# Reading a nanobody interface on a Rieske domain, one replacement at a time

The target is a Rieske domain-containing protein from an unclassified Candidatus Rokubacteria. The binder is a nanobody, a single antibody domain that usually contacts its target through three loops, CDR1 to CDR3. Residues are numbered sequentially along each chain as shown.

Target sequence: MQDATRRDTWVRIGAVDRFEAGRITPVPLEWPTRAPDGPRTRLSVYVRRNADGSFVVFHGRCPDTGAPLAWDPRTERFFCPCRGSVFDREGRVLAGPAPRPLDRHRWKVEAGVLYAGRISGQEGPAFPLAV

Starting binder sequence: QVQLVESGGGVVQAGGSLRLSCAASGSIANIKTLAWYRQAPGNVRRLVAAINVKAGSINYEDSVRGRFTISRDNAENTVSLQMNSLKPEDTAIYYCNVIYKADDFGLLKVSWGQGTQVTVSS

Structure prediction before any mutation:
């Protein structure tokens, strides 16, 4: 089952100091496609910095339909208007047809800079597919 | 950036009708979706109806399909929800919602109205 050609690609999110603890921040990113020289895909992530300095990097698309999510800091909820899924700040489903919590990206910090990797537990290419 | 003002809520008997209206102002050129949500006491805010601006597609929650109609007036930057055959279970605070592109990079943001109460008595 091992894909010997598979490897992780890391996309720069930004300096860790950009992110206030406890706040969820949308970050638009440009992701490489499967072809190294191919067009890049614009997909947002949602970054939460925790009080201990660790991160959660939420995928910006709803696990139900792939529609873009919107974060509302007033209600502390994610909303997907396509079929009405609503998620809490941990990405748990509160309402709607979404079959699982929000997907999360792998993350790392190198030299004070946060990076996003592929979605955790996802098999196949090391970075998100276009569309 | 985008401000929303709802109107049209009130108290109505079961079987009655109401029309909600929502006026959008500010950075309206980049609106991607227009929607109505509702929140009953003790529950989460749930989608009622949404319009995708570019595609023109409309989605309804199953329990309102055939009874509610969402529409948009581009010239006046308003979205409306015509609610017919109202039932006590439709009682909620109704919120206008937009998702819009906030910059050239494609950052999405959300705006909400303050909400308008709809009460359907039996």
């Amino acid at each position: 089952m091992q894909d010997a050609t598979r490897r992780d690609t890391w996309v720069r999110i930004g300096a860790v100091d950009r992110f206030e603890a406890g706040r969820i921040t949308p970050v638009p990113l440009e992701w490489p496609t499967r072809a190294p020289d191919g067009p890049r895909t614009r997909l947002s992530v949602y970054v939460r910095r925790n009080a201990d300095g660790s991160f959660v990097v939420f995928h910006g698309r709803c696990p139900d339909t792939g529609a873009p999510l919107a974060w509302d800091p007033r209600t502390e909820r994610f909303f997907c208007p396509c079929r009405g899924s609503v998620f809490d700040r941990e990405g748990r489903v509160l309402a709607g047809p979404a079959p699982r919590p929000l997907d999360r990206h792998r993350w790392k910090v190198e030299a004070g800079v946060l990076y996003a990797g592929r979605i955790s537990g996802q098999e196949g290419p090391a970075f998100p597919l276009a569309v | 950036q985008v401000q929303l003002v709802e109107s049209g809520g009130g108290v109505v008997q079961a079987g009655g009708s109401l029309r909600l209206s929502c006026a959008a102002s500010g950075s309206i050129a980049n609106i991607k979706t227009l929607a109505w949500y509702r929140q009953a006491p003790g529950n989460v805010r749930r989608l009622v109806a949404a319009i995708n601006v570019k595609a023109g597609s409309i989605n309804y929650e199953d329990s309102v399909r055939g009874r509610f109609t969402i529409s948009r007036d581009n010239a006046e930057n308003t979205v409306s929800l015509q609610m017919n055959s109202l039932k006590p279970e439709d009682t909620a605070i109704y919120y206008c919602n937009v998702i819009y592109k906030a910059d050239d990079f494609g950052l999405l943001k959300v705006s909400w109205g303050q909400g308008t109460q709809v009460t359907v008595s039996s």

The site combines strands and loops. Target residues Pro26, Pro28, Leu69, Ala70, Phe79 and Pro81 give it a largely nonpolar face, while Arg42, Asp72 and Arg83 add charge. In the starting design, binder CDR3 covers much of this face: Ile99 lies on Ala70 and Pro81, Phe105 on Pro28, Leu107 on Pro26 and Pro28, Leu108 on Pro68, and Val110 on Ala70. In CDR2, the Asn59 side chain hydrogen-bonds to the backbone of Cys82. The framework contributes too, with Tyr37 and Trp112 against Phe79, and Leu47 against Pro81, Arg83 and Gly84.

All structures and binding outcomes here are calculated; none has been measured. Each round starts from the reference, the best design so far.

## 1. Round 1: Ile99, Phe105 and Leu108

Three CDR3 replacements come together: leucine in place of Ile99, leucine in place of Phe105, and isoleucine in place of Leu108. The old residues touch Ala70 and Pro81, Pro28, and Pro68, respectively.

In silico, this trio should not noticeably alter affinity for the target, so the reference stays. Leu99 keeps Pro81 but loses Ala70, Leu105 stays on Pro28, and Ile108 makes only slight contact with Tyr46, Pro68 and Leu69. All three positions remain nonpolar, which probably explains the small net effect.

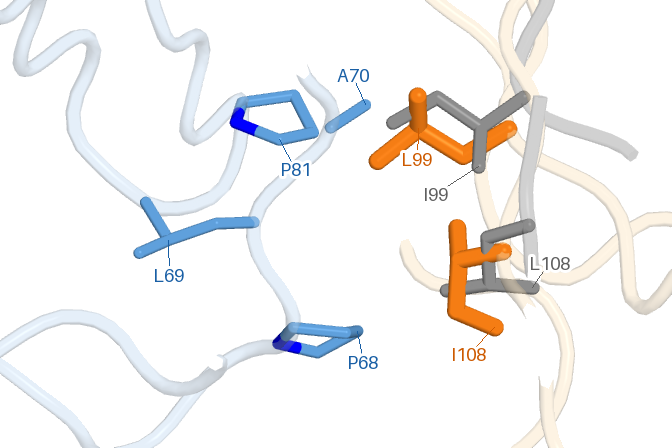
Leucine in place of Ile99 and isoleucine in place of Leu108, near target Pro68, Leu69, Ala70 and Pro81; old side chains are gray, new ones orange and target residues blue. The close-ups each come from a single predicted structure, whose polar contacts are dashed; only those that persist from model to model count as bonds in the text.

## 2. Round 2: Thr33, Ala50 and Asn59

The next set is glutamate in place of Thr33 in CDR1, with tyrosine in place of both Ala50 and Asn59 in CDR2. Thr33 and Ala50 only graze Pro81; Asn59 holds the backbone of Cys82.

For this triple variant, predicted affinity relative to the reference falls sharply, and the reference stays. The model no longer settles on a reliable placement, so new contacts cannot be read. One plausible factor is the loss of Asn59's small polar side chain, but the three changes cannot be separated.

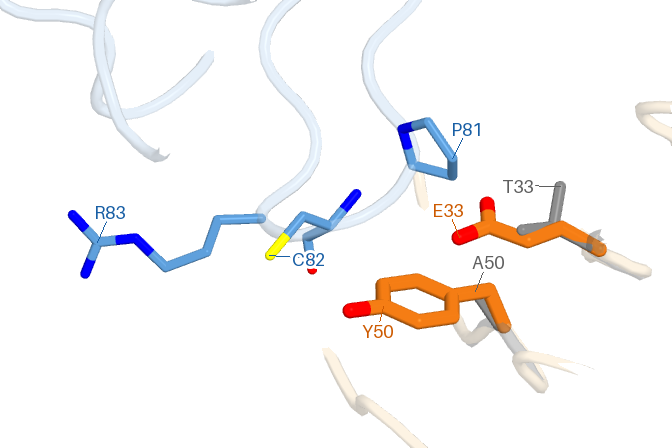
Glutamate in place of Thr33 and tyrosine in place of Ala50, laid onto the earlier design's pose near target Pro81, Cys82 and Arg83.

## 3. Round 3: Thr33 alone

Here tryptophan in place of Thr33 is the only replacement. The old threonine, in CDR1, just reaches Pro81.

Binding to the target is what is examined for this variant, and the computed result is a plain gain over the reference. Trp33 becomes part of the new reference. It now lies firmly against Pro81, and its large aromatic surface probably suits the proline better than the small, polar threonine did.

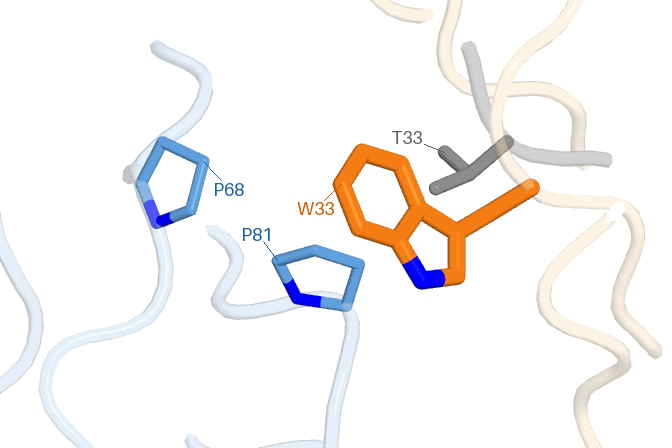
Tryptophan in place of Thr33, near target Pro68 and Pro81.

## 4. Round 4: Asn59, Phe105 and Leu108

Glycine in place of Asn59 joins isoleucine in place of Phe105 and asparagine in place of Leu108. In the current reference, Asn59 still bonds to the Cys82 backbone, Phe105 covers Pro28, and Leu108 rests on Pro68 and Ala70.

This combination seems to diminish predicted affinity greatly, and it is not carried forward. No dependable pose emerges. Glycine has no side chain with which to replace the Asn59 bond, and asparagine is a polar substitute on a nonpolar patch; either could contribute, but neither is isolated.

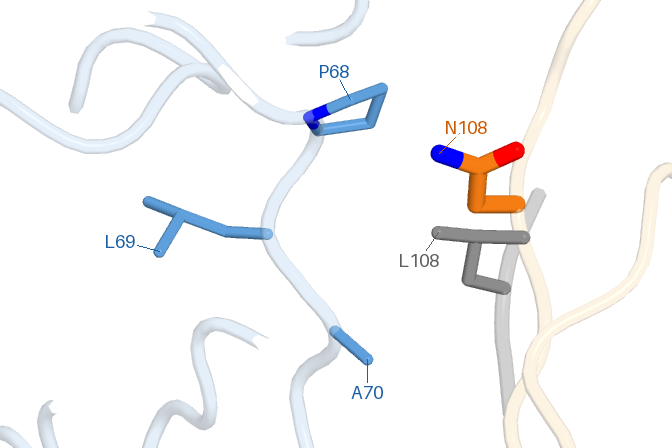
Asparagine in place of Leu108, near target Pro68, Leu69 and Ala70.

## 5. Round 5: Phe105, Leu108 and Ser111

CDR3 now receives histidine in place of Phe105, proline in place of Leu108, and tyrosine in place of Ser111. Phe105 touches Pro28, Leu108 touches Pro68 and Ala70, and Ser111 skims Arg74.

Honestly, the triple mutant looks like a step backward in the predictions, and the reference stands. His105 moves its contact to Arg42, Pro108 retains only Ala70, and Tyr111 finds no lasting partner. Ile99 also loses Ala70. The shrinking nonpolar contact is a likely reason, though the edits share the blame.

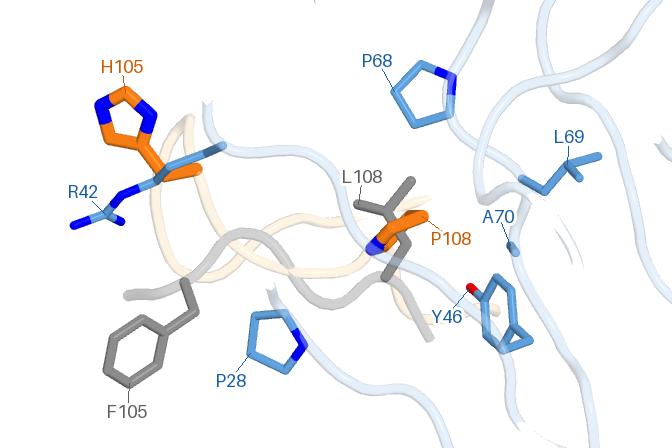
Histidine in place of Phe105 and proline in place of Leu108, near target Pro28, Arg42, Tyr46, Pro68, Leu69 and Ala70.

## 6. Round 6: Trp33 revisited

A single replacement puts methionine in place of Trp33, the CDR1 residue that covers Pro81.

In silico, methionine in place of Trp33 should lower affinity for the target, so tryptophan stays. Met33 still lies on Pro81. Elsewhere, Leu108 gains Leu69, but Leu47 loses Arg83 and Gly84, and Val110 loses Ala70. Methionine is nonpolar but lacks tryptophan's broad aromatic surface, which may be why it serves less well.

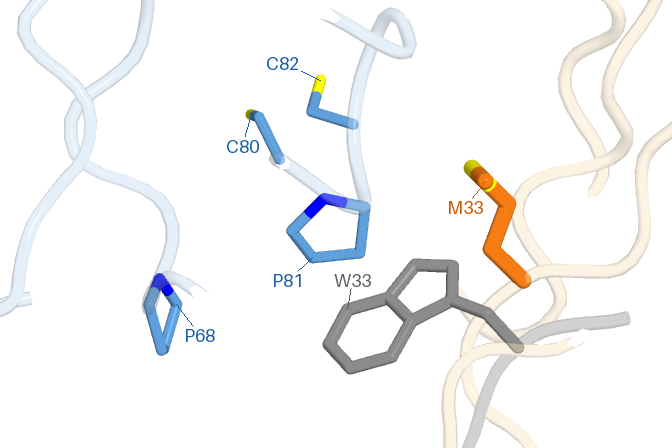
Methionine in place of Trp33, near target Pro68, Cys80, Pro81 and Cys82.

## 7. Round 7: Asp104

Alanine in place of Asp104 tests a CDR3 residue that makes only marginal contact with Arg42 in the reference.

For the alanine variant, predicted affinity relative to the reference stays about level, and the reference is unchanged. Ala104 has no steady target contact. The acidic side chain therefore seems to contribute little here, despite the opposite charge of Arg42.

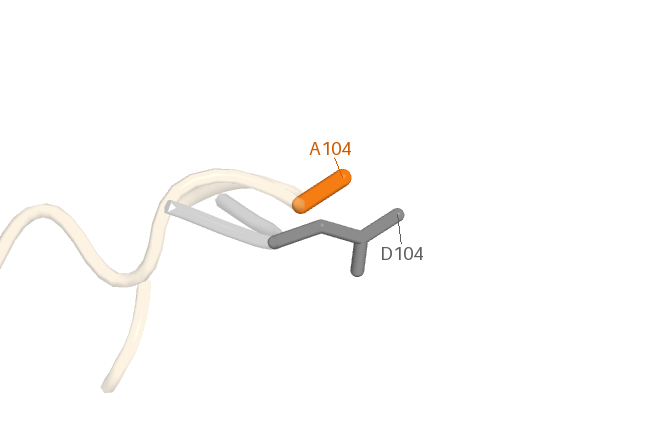
Alanine in place of Asp104, with no target residue close enough to be drawn.

## 8. Round 8: Trp33, Asn59 and Asp104

Tyrosine in place of Trp33, arginine in place of Asn59, and glycine in place of Asp104 arrive together. The old residues cover Pro81, bond to the Cys82 backbone, and skim Arg42.

Binding to the target is what is examined for this triple variant, and the modelled result is a loss relative to the reference, which remains. Tyr33 keeps Pro81 and Gly104 still grazes Arg42. Arg59, however, sits against Arg83, placing like charges together where the hydrogen bond used to be. That is a reasonable suspect, not a proven cause.

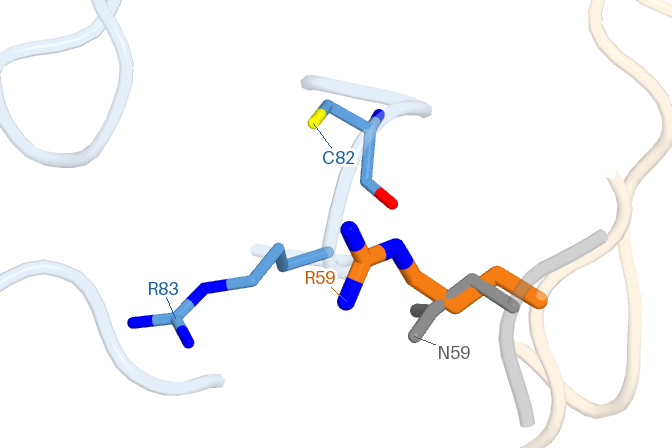
Arginine in place of Asn59, near target Cys82 and Arg83.

## 9. Round 9: Asn52

Glutamate in place of Asn52 changes a CDR2 residue with no steady target contact.

Glutamate in place of Asn52 seems to leave predicted affinity about intact, and the reference stays. Glu52 makes no steady contact either. Leu47 loses its contact with Arg83, apparently at little cost.

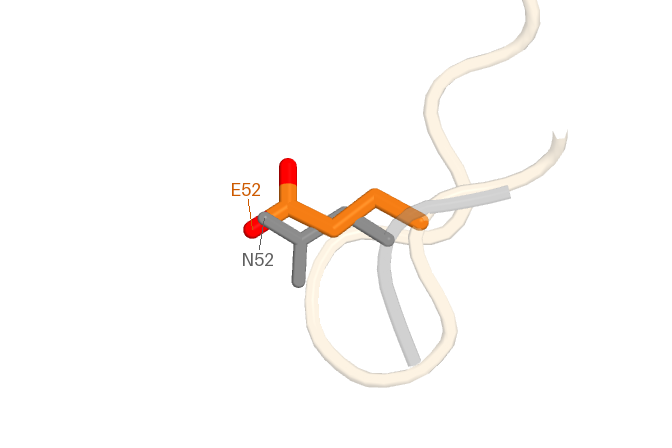
Glutamate in place of Asn52, with no target residue close enough to be drawn.

## 10. Round 10: Ile99, Leu107 and Leu108

This CDR3 set is lysine in place of Ile99, tyrosine in place of Leu107, and phenylalanine in place of Leu108. The old residues cover Ala70 and Pro81, Pro26, and Pro68 and Ala70.

Honestly, the triple mutant looks like a large step backward in the predictions, and it is set aside. The model gives no trustworthy pose. Placing charged lysine where Ile99 met a nonpolar surface is a likely problem, but the other two changes may matter as well.

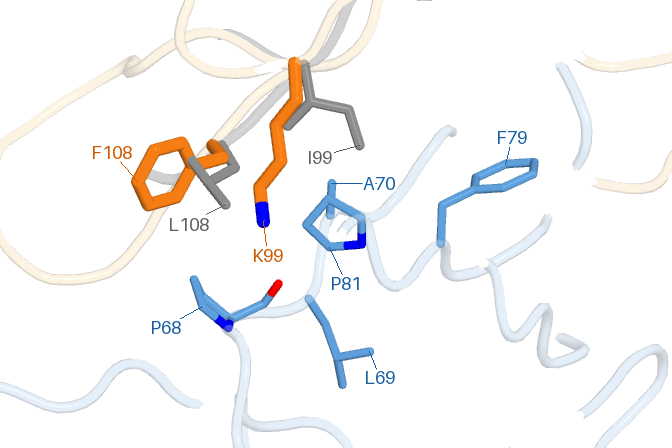
Lysine in place of Ile99 and phenylalanine in place of Leu108, laid onto the earlier design's pose near target Pro68, Leu69, Ala70, Phe79 and Pro81.

## 11. Round 11: Asn59 alone

Lysine in place of Asn59 isolates the CDR2 position whose side chain bonds to the Cys82 backbone.

In silico, lysine in place of Asn59 should lower affinity for the target substantially; asparagine stays. Lys59 only brushes Arg83, and the Cys82 bond is gone. Trp33 gains Arg83 and Gly84 and Trp112 gains Thr75, while Val44, Arg46 and Leu47 lose contacts with Leu94, Ala95 and Arg83. Losing the hydrogen bond while bringing positive charge near Arg83 probably hurts.

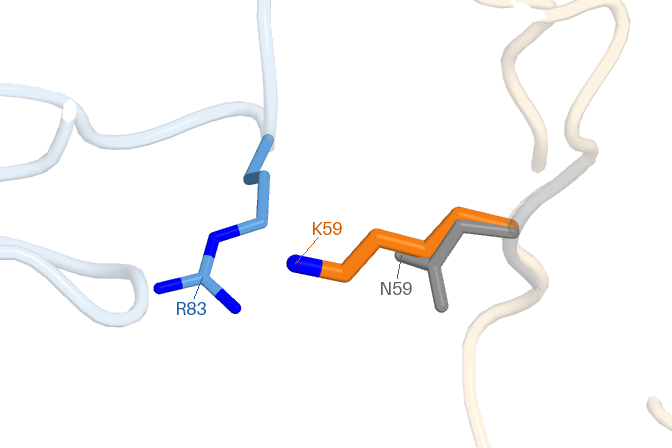
Lysine in place of Asn59, with the old binder laid onto the new pose, near target Arg83.

## 12. Round 12: Trp33, Leu108 and Val110

Leucine in place of Trp33 is combined with tryptophan in place of Leu108 and phenylalanine in place of Val110. The old residues cover Pro81, Pro68 and Ala70, and Ala70 and Asp72.

For this triple variant, predicted affinity relative to the reference falls steeply, so nothing is carried forward. Leu33 keeps Pro81 and Trp108 keeps Pro68. Phe110 even adds Trp71 and Phe79 to its contacts, while Ile99 loses Ala70. The contacts do not account for so large a drop; crowding by the bulkier CDR3 residues is only a possibility.

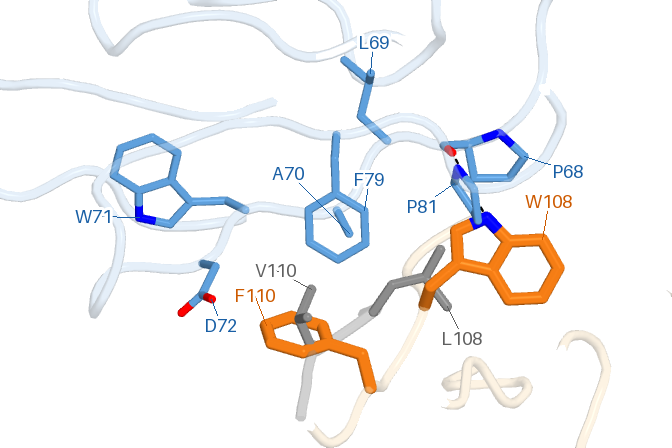
Tryptophan in place of Leu108 and phenylalanine in place of Val110, near target Pro68, Leu69, Ala70, Trp71, Asp72, Phe79 and Pro81.

## 13. Round 13: Asn59, Val110 and Ser111

Glutamine in place of Asn59, leucine in place of Val110, and glycine in place of Ser111 are made together. Asn59 bonds to the Cys82 backbone, Val110 covers Ala70 and Asp72, and Ser111 grazes Arg74.

Binding to the target is what is examined for this variant, and the predicted result is a loss relative to the reference, which stays. Gln59 rests on Arg83 without the former bond, Leu110 adds Trp71 and Phe79, and Gly111 touches nothing steadily. Glutamine is polar like asparagine but longer, so its size may not suit the spot; the other edits leave this uncertain.

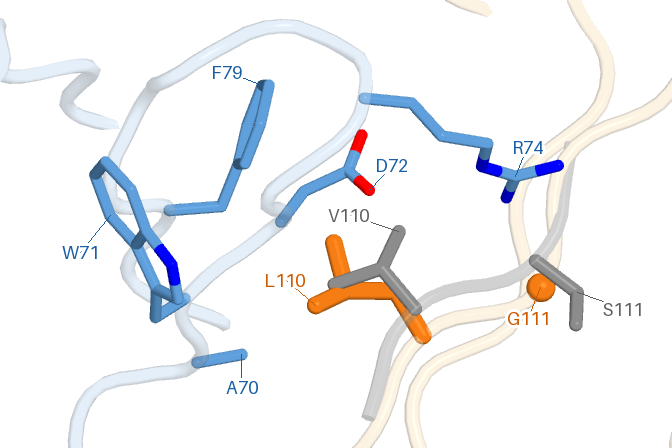
Leucine in place of Val110 and glycine in place of Ser111, near target Ala70, Trp71, Asp72, Arg74 and Phe79.

## 14. Round 14: Asp104, Leu107 and Val110

The replacements are glutamine in place of Asp104, methionine in place of Leu107, and tyrosine in place of Val110. Asp104 skims Arg42, Leu107 covers Pro26, and Val110 covers Ala70 and Asp72.

This combination seems to diminish predicted affinity severely, and the reference stays. No reliable pose remains to explain the result. Tyrosine is much larger than valine and may not fit, but this round alone cannot single it out.

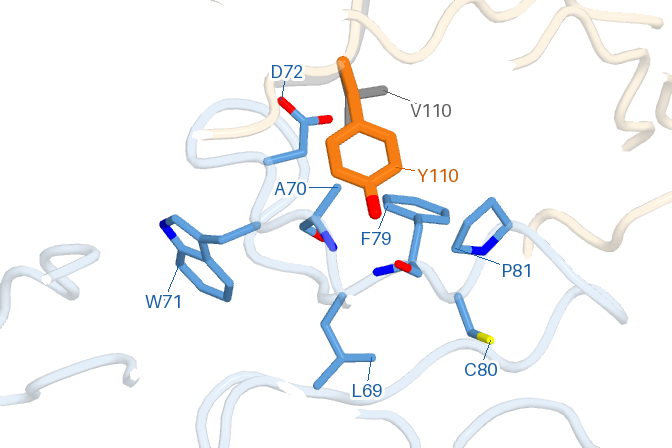
Tyrosine in place of Val110, laid onto the earlier design's pose near target Leu69, Ala70, Trp71, Asp72, Phe79, Cys80 and Pro81.

## 15. Round 15: Asn52 again

Valine in place of Asn52 returns to the CDR2 residue that lacks a steady target contact.

Honestly, the valine mutant looks like a step backward in the predictions, and asparagine stays. Val52 grazes Pro81 and Cys82, and Trp33 gains Gly84. Against that, Leu47 loses Arg83 and Gly84, and binder Arg45 comes near target Arg74, a pairing of like charges that may offset the gains.

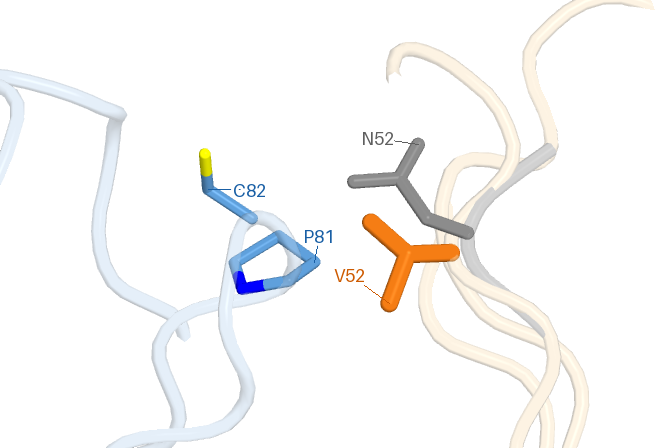
Valine in place of Asn52, with the old binder laid onto the new pose, near target Pro81 and Cys82.

## 16. Round 16: Lys54, Tyr100 and Leu107

Alanine in place of Lys54 in CDR2 accompanies glutamate in place of Tyr100 and glutamine in place of Leu107 in CDR3. Lys54 and Tyr100 have no steady target contact; Leu107 covers Pro26.

In silico, this trio should raise affinity for the target, a plain gain, and all three replacements enter the new reference. Ala54 and Glu100 still touch nothing steadily, and Gln107 keeps Pro26. Phe105 gains Leu29 and backbone hydrogen bonding to Ser44, although Leu47 loses Arg83 and Ile99 loses Ala70. The stronger Phe105 contacts may explain the gain, but no round shows which replacement matters.

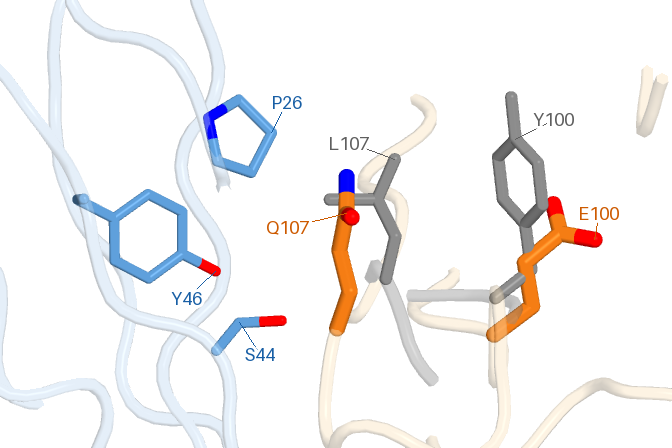
Glutamate in place of Tyr100 and glutamine in place of Leu107, near target Pro26, Ser44 and Tyr46.

## 17. Round 17: Asp104, Phe105 and Gly106

Glutamine in place of Asp104, glutamate in place of Phe105, and tyrosine in place of Gly106 alter neighboring CDR3 positions. Phe105 covers Pro28, Leu29, Glu30 and Arg42, and its backbone bonds to Ser44. Asp104 skims Arg42, and Gly106 skims Pro68 and Leu69.

For this triple variant, predicted affinity relative to the reference falls, and the reference stays. Glu105 barely reaches Arg42, and Gln104 has no steady contact. Tyr106 takes over Pro28 and Arg42, adds Leu43, and bonds to Ser44 through its backbone; Ile99 regains Ala70. These gains apparently do not make up for the lost aromatic, nonpolar surface of Phe105.

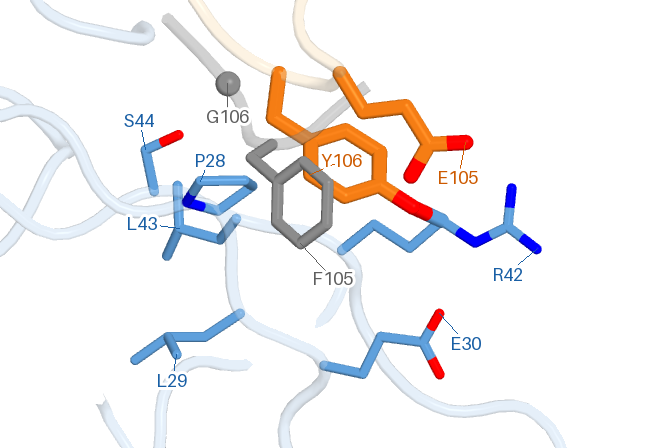
Glutamate in place of Phe105 and tyrosine in place of Gly106, with the old binder laid onto the new pose, near target Pro28, Leu29, Glu30, Arg42, Leu43 and Ser44.

## 18. Round 18: Val110 alone

Tyrosine in place of Val110 is now tested by itself. The valine covers Ala70 and Asp72.

Binding to the target is what is examined for this variant, and the computed result is a large loss relative to the reference, so Val110 stays. The pose is again unreliable. With no other edit involved, the tyrosine itself is implicated, most likely through its greater size.

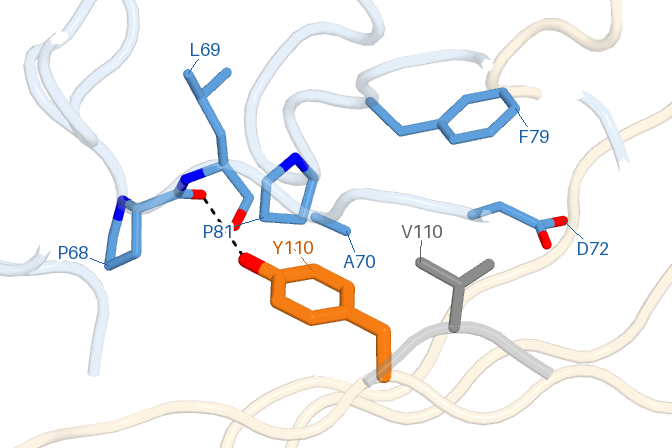
Tyrosine in place of Val110, near target Pro68, Leu69, Ala70, Asp72, Phe79 and Pro81.

## The final design

The best design is the reference from Round 16. It carries Trp33, Ala54, Glu100 and Gln107, and its predicted affinity is far better than that of the starting design.

Final binder sequence: QVQLVESGGGVVQAGGSLRLSCAASGSIANIKWLAWYRQAPGNVRRLVAAINVAAGSINYEDSVRGRFTISRDNAENTVSLQMNSLKPEDTAIYYCNVIEKADDFGQLKVSWGQGTQVTVSS

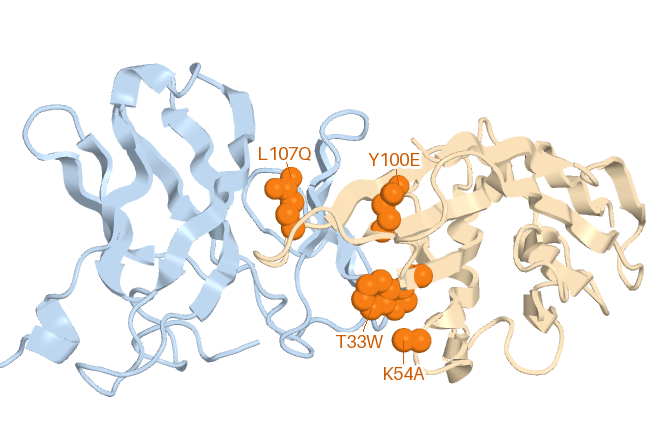
The whole final complex, with the target in pale blue, the binder in pale orange, and side chains that differ from the start as orange spheres.

## What this target wants from a binder

The predictions favor a broad aromatic residue at position 33 to cover target Pro81. Tryptophan outperforms threonine and methionine in single replacements; tyrosine and leucine also fare worse, but only in company.

At position 59 they favor asparagine. Lysine alone is costly, and every combination that changes this residue loses. Its bond to the Cys82 backbone is a tempting explanation, but that bond is absent from the final design's listed contacts, so the reason remains open.

In CDR3, the predictions favor compact valine at position 110, against Ala70 and Asp72, and warn against tyrosine there. Phe105 is worth keeping for its contacts with Pro28, Leu29 and Arg42, although leucine was tolerated in one combination. Nonpolar residues at 99 and 108 suit Pro81, Pro68 and Ala70; the evidence against lysine at 99, or asparagine at 108, comes only from combinations. Position 107 accepts glutamine against Pro26, at least alongside Ala54 and Glu100.

Positions with little contact still need care: alanine at 104 and glutamate at 52 change little, yet valine at 52 is unfavorable. Above all, more contacts do not guarantee a better prediction, as the larger residues at 110 show.